Designing a minibinder against Mini-ribonuclease 3

The target is Mini-ribonuclease 3 from Bacillota.

Target sequence: MDREYSNAFRYMNKNLKGEDINMLSPLQLAYIGDAVYELCIRTYLLNKGTPVKKLHSETIQYVKAKAQSNILHALKNLLTEEEKSLVRRGRNAKPKSIPKNAELMDYKYATGFESLIGYLYLTGQDNRIIELFDKIISLPMES

Starting binder sequence: QPPPVDENGYTAEEQDDLLFLKFQLRFAEGDFAADPNSEAAKALLRFAREDGEEFRRRRAARLRQ

Backbone model:
């Protein structure tokens, strides 16, 4: 059997090569990383037994810009220099719309985090995503 | 082969980093002035300090090449 249905995301990704991935803009990487990270969080919360009425509010505690910014800074010392460079490029990217006030910096750091996740997903670095995710779910979210 | 630099000796990536660092510091200082007890403003000041140190370290390493 030439296809592996248990790997639909690899099927969808089959036409995007490594050098093509490196040409993607940080915002394109963050676009995909947003979906990948949210899928991981939603799946984690579902498997943890979160009641359906709380799934949305608990997911937001992980995926909102402030949370992603704090998570990124907690992960910083675990990142390789290449991964830090990906984060910086996403953080530095000019947003399509500029949030007002202090939320701008959280948004920029969150974009850096999502750009990293998007890159790791598109380049097939699933074990690295798992390593980072295991750290993320161990972080204290309230303080 | 070393990357191209501008008239001040900064690569394109360093220029983008400096622009971000300037904005980050302005926002953090503004938030702190508005509310000195803001934990968000204190965190942004800490992030600014850390990112500035990283920038200086990375640039120093590049200049040694």
């Amino acid at each position: 059997m030439d296809r592996e249905y248990s790997n639909a995301f690899r099927y969808m990704n089959k036409n995007l090569k490594g050098e093509d991935i490196n040409m993607l803009s940080p915002l394109q990487l963050a676009y995909i990383g947003d979906a990948v990270y949210e899928l991981c969080i939603r799946t984690y919360l579902l498997n943890k037994g979160t009641p359906v009425k709380k799934l949305h509010s608990e997911t937001i505690q992980y995926v909102k810009a402030k949370a992603q910014s704090n998570i990124l800074h907690a992960l910083k010392n675990l990142l390789t220099e290449e991964e830090k460079s990906l984060v910086r490029r996403g953080r530095n990217a000019k947003p399509k719309s500029i949030p007002k006030n202090a939320e701008l910096m959280d948004y920029k750091y969150a974009t850096g985090f999502e750009s990293l996740i998007g890159y790791l997903y598109l380049t097939g670095q699933d074990n690295r995503i798992i390593e980072l995710f295991d750290k993320i779910i161990s972080l204290p979210m309230e303080s | 082969q070393p990357p191209p630099v501008d008239e001040n000796g900064y690569t394109a990536e360093e220029q983008d980093d400096l622009l971000f660092l300037k904005f980050q510091l302005r926002f953090a200082e503004g938030d702190f002035a508005a509310d000195p007890n803001s934990e968000a403003a204190k965190a942004l000041l800490r992030f600014a300090r850390e990112d500035g140190e990283e920038f200086r370290r990375r640039r120093a390493a590049r200049l040694r090449q």

All structures and binding effects here are model predictions, and experiments might show something different.

1. In terms of predicted binding, Phe20→Gln/Phe47→Ser/Asp51→Gln is a large step backward from the starting binder, our first incumbent. The binder's Phe20 lay against target Arg91, Met105, Lys108 and Tyr109, its Phe47 against His73 and Tyr109, and its Asp51 formed a salt bridge with Arg91 and a hydrogen bond with Tyr109. The mutant cannot be placed reliably; losing aromatic surface and a charge together is plausibly too much.

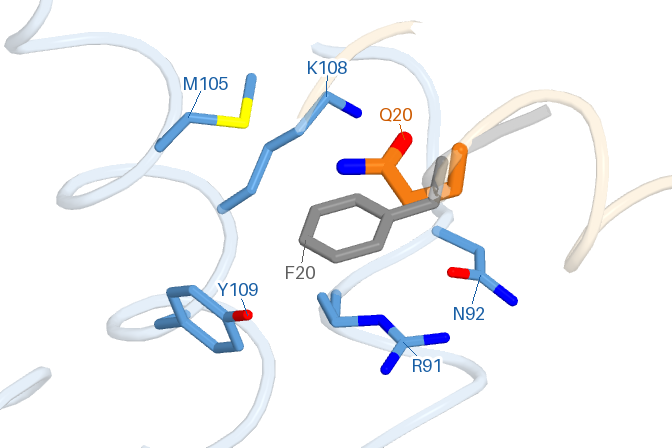
Phe20→Gln overlaid on the incumbent's pose, with the old side chain gray, the new one orange, and target Arg91, Asn92, Met105, Lys108 and Tyr109 blue. In every panel, a dashed line is a polar contact in that particular model; the text counts only contacts that most of the models share.

2. With Gln24→Tyr, the binder is expected to bind far less tightly. Gln24, on the binder's first helix, touched target Met105 and hydrogen-bonded to Tyr109. No dependable complex emerges, so we can only guess that the bulkier ring fits poorly in these surroundings.

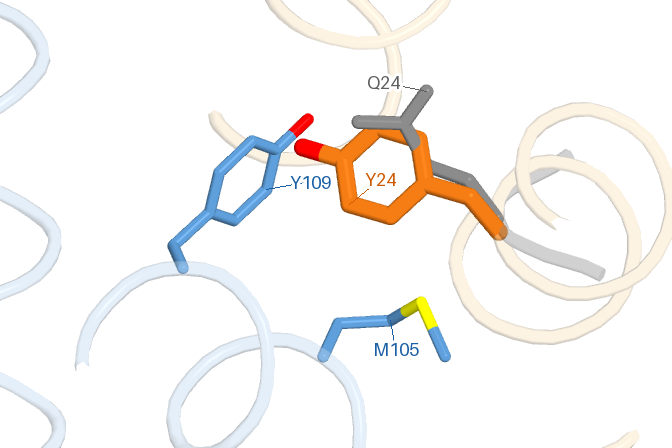
Gln24→Tyr overlaid on the incumbent's pose, near target Met105 and Tyr109.

3. With Gln24→Tyr/Phe47→Tyr in place, binding is expected to increase relative to the incumbent, and both swaps are kept. Tyr24 retains contact with target Met105 but lacks glutamine's hydrogen bond. Tyr47, on the second helix, still rests against target His73 and Tyr109 and adds a hydrogen bond to Asn70. Only a hydroxyl separates this mutant from the previous one, suggesting that it helps seat the binder.

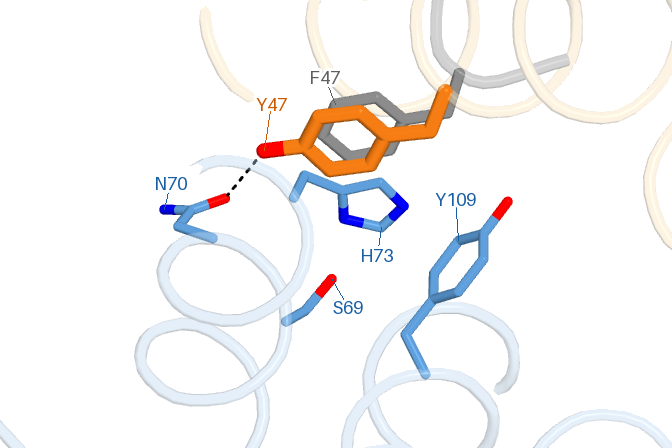
Phe47→Tyr beside target Ser69, Asn70, His73 and Tyr109.

4. The binder bearing Phe23→Trp/Asp31→Glu/Glu54→Asn is predicted to engage the target much less tightly than the incumbent does. Phe23 sat against target Leu104 and Met105, Glu54 paired with Arg88, and Asp31 had no persistent partner. The mutant's placement is uncertain. An oversized ring or the missing salt bridge could be responsible.

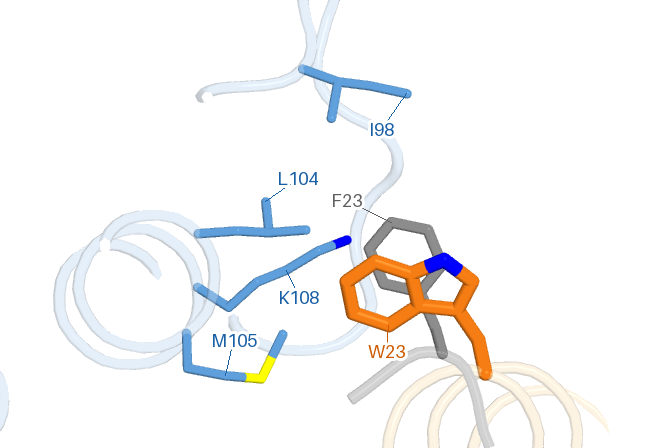
Phe23→Trp among target Ile98, Leu104, Met105 and Lys108.

5. The Phe20→Met/Phe27→Gln mutant is predicted to bind the target worse. Met20 touches only target Asn92, giving up the ring's contacts with Arg91, Met105, Lys108 and Tyr109. Gln27 keeps target Asn101 but loses Lys100 and Leu104, and the binder's Asp16 leaves Asn92. Less buried surface is the likely cost.

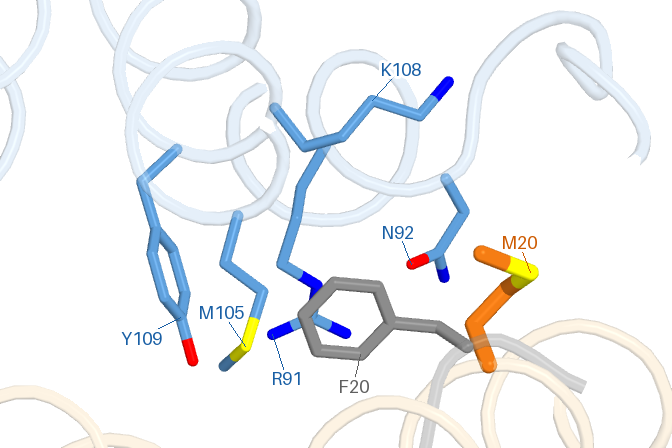
Phe20→Met with target Arg91, Asn92, Met105, Lys108 and Tyr109.

6. For modelled binding, Phe20→Tyr/Tyr24→Leu is a major setback from the incumbent. These positions lie a helical turn apart, and both touched target Met105. With no trustworthy structure, we cannot tell whether the added hydroxyl at 20 or the smaller, branched side chain at 24 is the trouble.

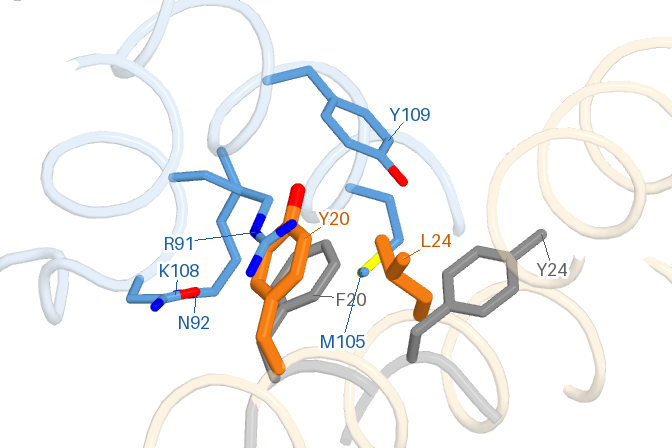
Phe20→Tyr/Tyr24→Leu overlaid on the incumbent's pose, near target Arg91, Met105, Lys108 and Tyr109.

7. With Glu13→Trp/Asp31→Glu/Asp51→Ser, the binder is expected to bind much more weakly. Glu13 only grazed target Ser85 and Asp31 had no regular contact, whereas Asp51 held Arg91 and Tyr109. The mutant finds no convincing position. Serine cannot make a salt bridge, so it is a natural suspect, though the bulky tryptophan may also matter.

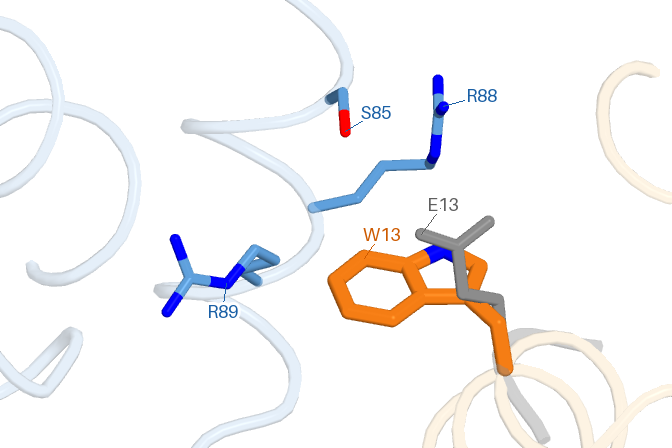
Glu13→Trp overlaid on the incumbent's pose, near target Ser85, Arg88 and Arg89.

8. Once Phe20→Met/Phe23→Glu/Ala40→Ser is introduced, binding is expected to rise, and this mutant becomes the incumbent. Met20 reaches target Asn92, Pro95 and Lys108, Glu23 trades Leu104 and Met105 for Ile98, and Ser40 turns a faint contact with Lys66 into a hydrogen bond. The binder's Tyr24 also spreads onto target Arg91, Pro99 and Lys108. Met20 was part of a loss in mutant 5, so its value probably depends on the accompanying swaps.

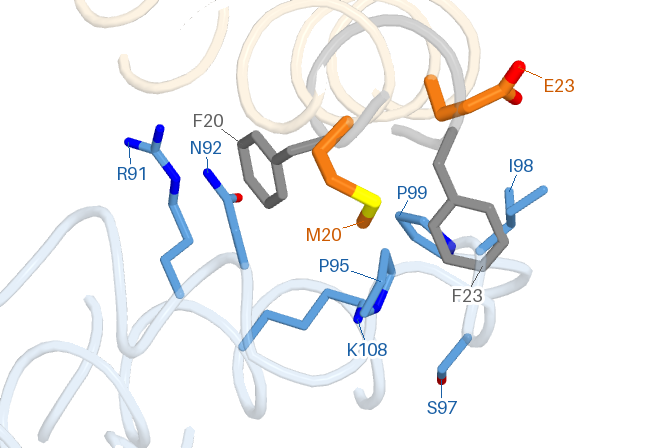
Phe20→Met/Phe23→Glu with target Asn92, Pro95, Ile98 and Lys108.

9. The binder carrying Glu13→Arg/Asp17→Ser/Tyr24→Phe is predicted to hold the target far less tightly than the incumbent does. Glu13 paired with target Arg88, Asp17 with Arg91 and Asn92, and Tyr24 hydrogen-bonded to the Arg91 backbone. No reliable arrangement remains. Each swap removes a polar partner for this arginine-rich patch, and Arg13 may actively repel it.

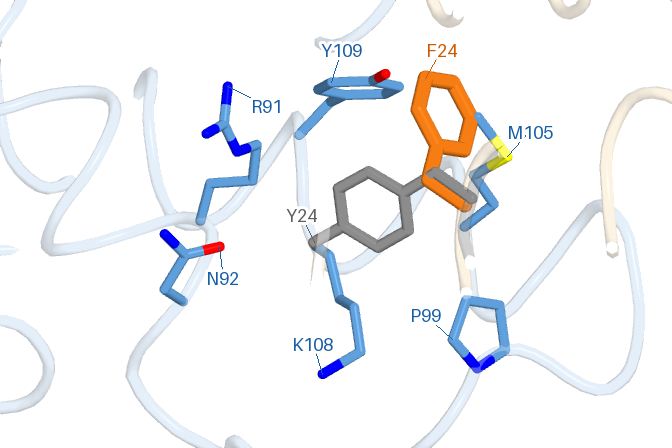
Tyr24→Phe overlaid on the incumbent's pose, near target Arg91, Pro99, Met105, Lys108 and Tyr109.

10. The Glu50→Gln/Asp51→Glu mutant binds worse in the prediction. Neutral Gln50 loses the salt bridge to target Lys76. The longer Glu51 reaches both Lys76 and Arg91 but drops the hydrogen bond to Tyr109, while the binder's Tyr24 leaves Arg91, Pro99 and Lys108 for His73. The new contacts apparently do not repay those lost.

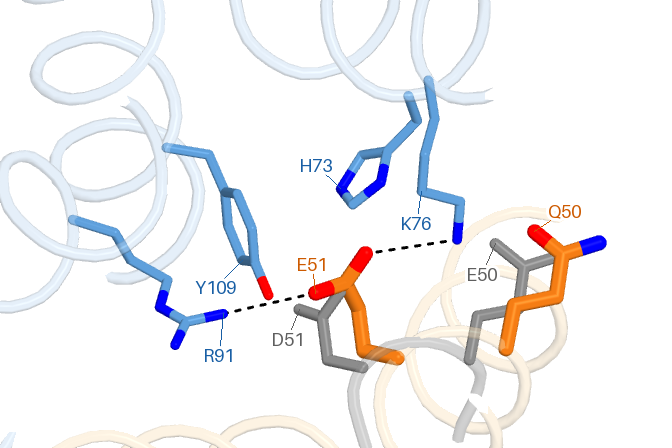
Glu50→Gln/Asp51→Glu with target His73, Lys76, Arg91 and Tyr109.

11. In terms of predicted binding, Tyr24→His/Glu50→Pro/Asp51→Leu falls far below the incumbent. Tyr24 had broad contacts including target Met105 and Tyr109, while Glu50 and Asp51 paired with Lys76 and Arg91. The mutant has no well-defined binding mode. Both acids are gone, and proline, which lacks a backbone amide hydrogen, may distort the second helix.

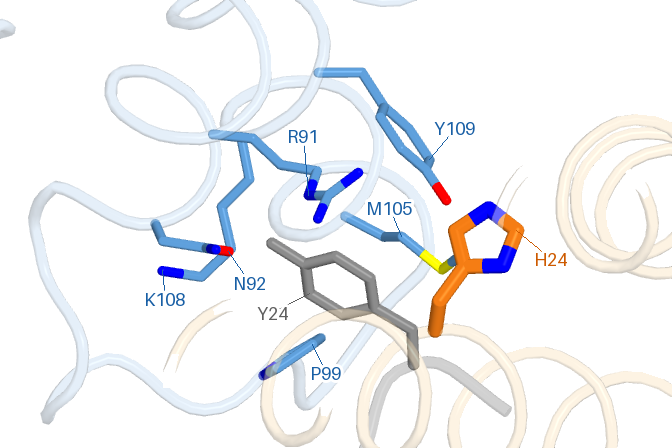
Tyr24→His overlaid on the incumbent's pose, near target Arg91, Pro99, Met105 and Tyr109.

12. With Tyr47→Phe/Arg58→Leu, the binder is expected to bind far less tightly. Phe47 lacks the hydroxyl that bonded to target Asn70, and Leu58 replaces an arginine that lay along Arg88. The complex becomes uncertain. This echoes mutant 2, which also combined Tyr24 with Phe47, although Leu58 may share the blame.

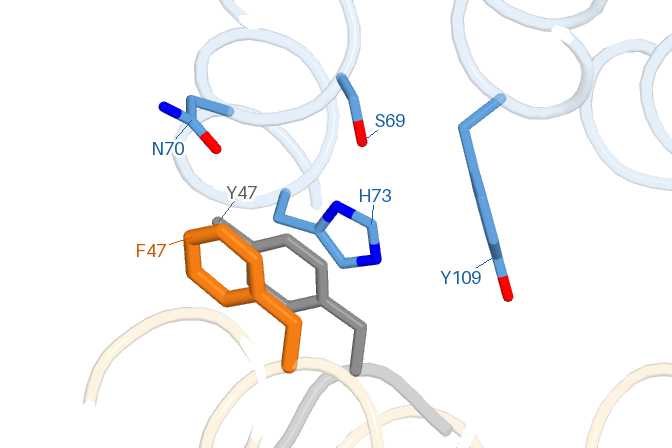
Tyr47→Phe beside target Ser69, Asn70, His73 and Tyr109.

13. Given Tyr24→Leu/Ser40→Ala/Tyr47→Glu, binding is expected to drop steeply relative to the incumbent. Both tyrosines touched target Tyr109, and Ser40 hydrogen-bonded to Lys66. The mutant cannot be positioned with any certainty, plausibly because neither leucine nor glutamate offers the flat surface of a ring.

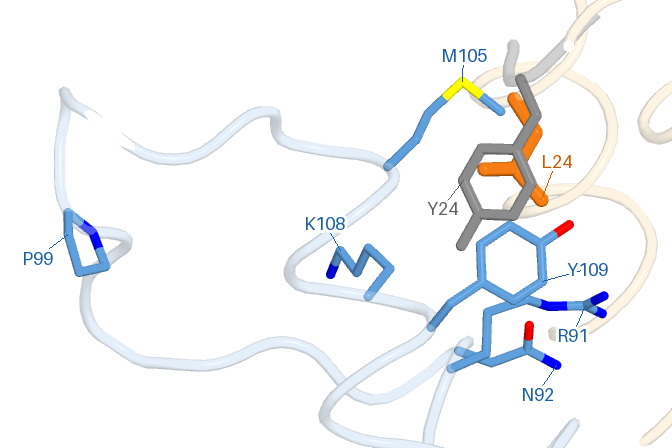
Tyr24→Leu with target Arg91, Pro99, Met105, Lys108 and Tyr109.

14. The binder bearing Phe27→Gln/Leu44→Lys/Arg57→Glu is predicted to engage the target more tightly, and it takes over as incumbent. Lys44 exchanges nonpolar contacts with target Ala102 and Met105 for a salt bridge to Asp106. Gln27 keeps only Met105, and position 57 has no lasting partner before or after. The binder shifts: its Met20 gains target Arg91 and Met105, while its Tyr24 leaves Arg91 and Pro99. The new charge pair is an attractive explanation, but it is not tested alone.

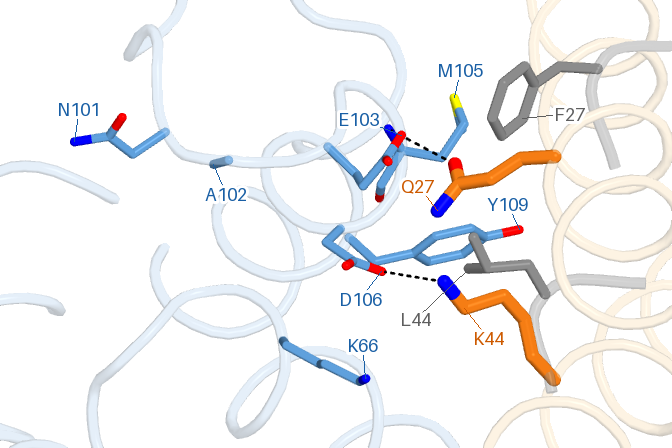
Phe27→Gln/Leu44→Lys with target Asn101, Ala102, Met105 and Asp106.

15. The Asp17→Thr/Met20→Ser/Glu23→Asp mutant is predicted to bind much worse. Asp17 bonded to target Arg91 and Asn92, Met20 lay across both as well as Met105 and Lys108, and Glu23 touched Met105. No credible docking results. Losing a charge and shortening the other side chains probably strips the first helix of its grip.

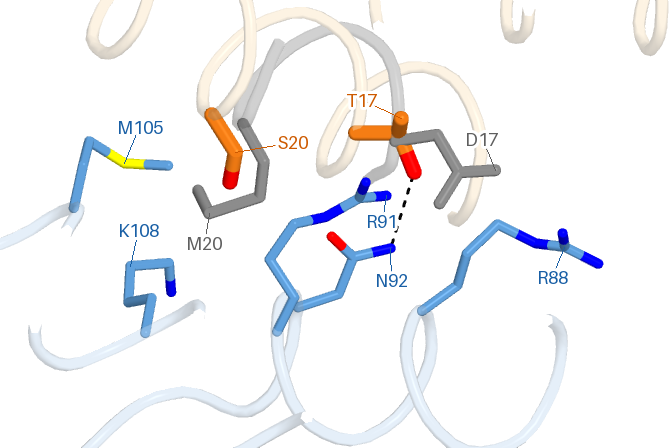
Asp17→Thr/Met20→Ser with target Arg91, Asn92, Met105 and Lys108.

16. Judged by predicted binding, Glu23→Asn/Gln27→Asn is a step backward. Both original side chains leaned on target Met105; Asn23 now just brushes it, and Asn27 only skims Glu103. Asparagine is a carbon shorter than either, so reach seems to matter: even polar residues can cover a methionine with their nonpolar stems.

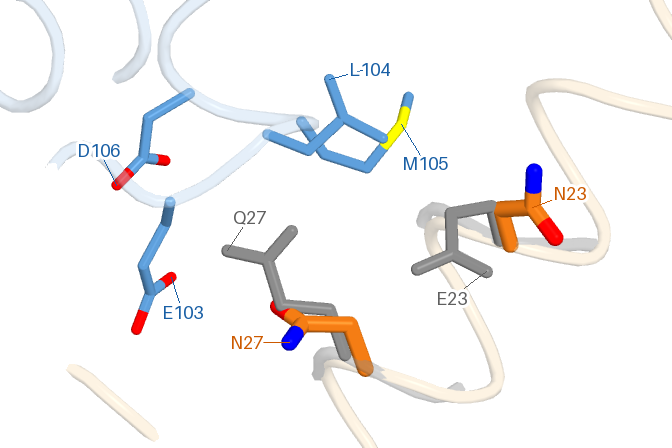
Glu23→Asn/Gln27→Asn near target Glu103, Leu104, Met105 and Asp106.

17. With Tyr24→His/Asp51→Tyr, the binder is expected to bind much less tightly. His24 keeps target Met105 but loses His73 and Tyr109. Asp51, which in the incumbent hydrogen-bonds to His73 and Tyr109 and pairs with Lys76, gives way to a ring that meets Arg91 and Asn92 instead. The binder moves, and a regained salt bridge from its Glu13 to target Arg88 evidently cannot compensate.

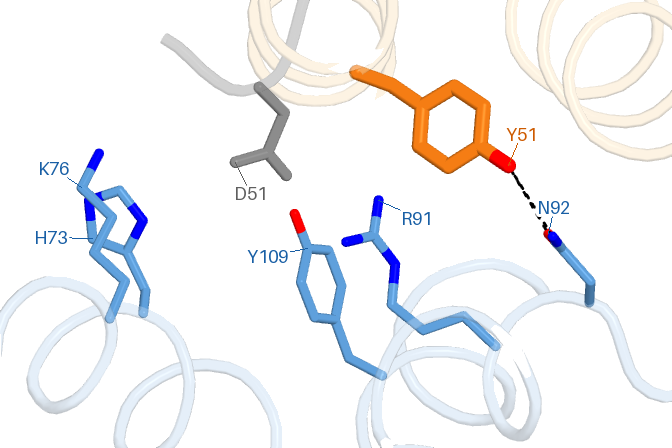
Asp51→Tyr among target His73, Lys76, Arg91, Asn92 and Tyr109.

18. Once Asp31→Glu is made, binding is expected to increase over the incumbent, and the swap is kept. Asp31 sat near target Glu103 and Glu31 sits near Asp106, so its own like-charge contact does not explain the gain. The benefit may be indirect, since the binder's Gln27 acquires a hydrogen bond to Asp106. This also suggests that the losses in mutants 4 and 7 came from their other swaps, although the background has changed.

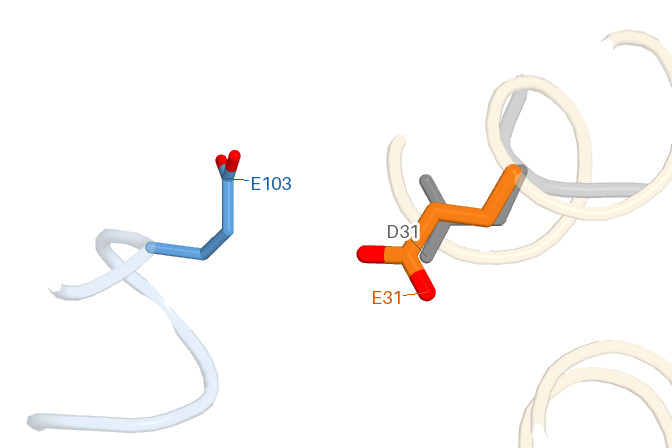
Asp31→Glu near target Glu103.

19. The binder bearing Arg58→Ser is predicted to engage the target less tightly than the incumbent does. Arg58 lay against target Arg88 despite their shared charge, and Ser58 makes no sustained contact. Arginines can stack, and that contact may outweigh the repulsion. The incumbent stands.

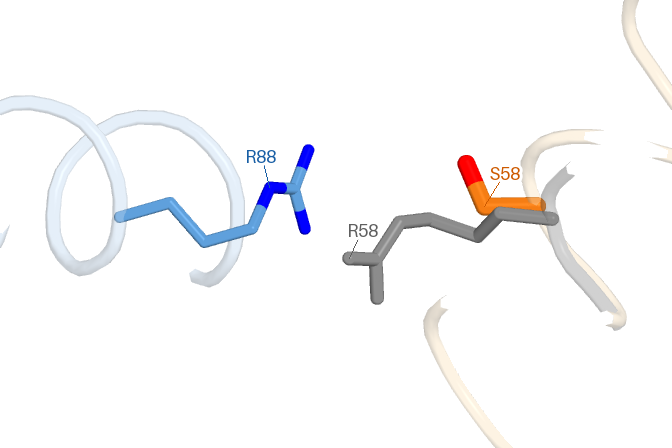
Arg58→Ser near target Arg88.

The best design overall is mutant 18, predicted to bind far better than the start, with a confidently modelled interface. It carries Phe20→Met/Phe23→Glu/Gln24→Tyr/Phe27→Gln/Asp31→Glu/Ala40→Ser/Leu44→Lys/Phe47→Tyr/Arg57→Glu.

Final binder sequence: QPPPVDENGYTAEEQDDLLMLKEYLRQAEGEFAADPNSESAKAKLRYAREDGEEFRERRAARLRQ

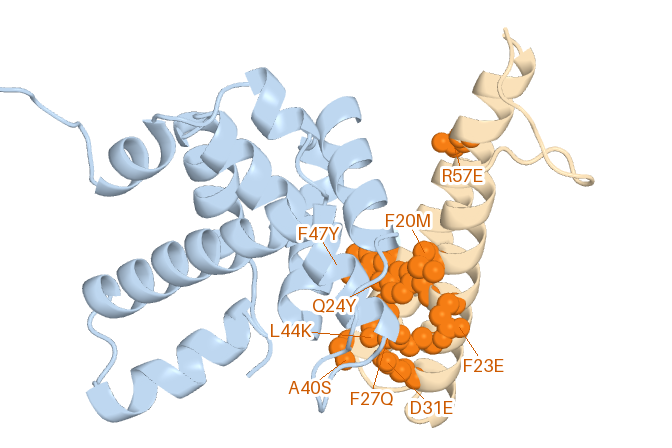
The final complex, with the target pale blue, the binder pale orange and side chains that differ from the start as orange spheres.

The predictions favor a binder that covers target Met105, Tyr109 and His73 and surrounds them with polar partners. On the first helix, that means an acid at 17 for target Arg91 and Asn92, a long nonpolar side chain at 20, tyrosine at 24, and enough length at 23 and 27 to reach Met105, with Gln27 also bonding to Asp106. Glutamate is preferred to aspartate at 31.

On the second helix, they favor tyrosine at 47 against target His73, especially alongside Tyr24, and aspartate at 51 for His73, Lys76 and Tyr109. The binder's Lys44 pairs with target Asp106, its Glu54 with Lys76, and its Arg58 lies along Arg88, while its Ser40 ends up hydrogen-bonded to Glu142.

The predictions discourage shortening the side chains around target Met105, removing the acids that face its basic residues, replacing either interface tyrosine, or trimming Arg58 merely because it faces a like charge. Most of these preferences come from combined swaps, so they are best read as applying to this particular arrangement of side chains.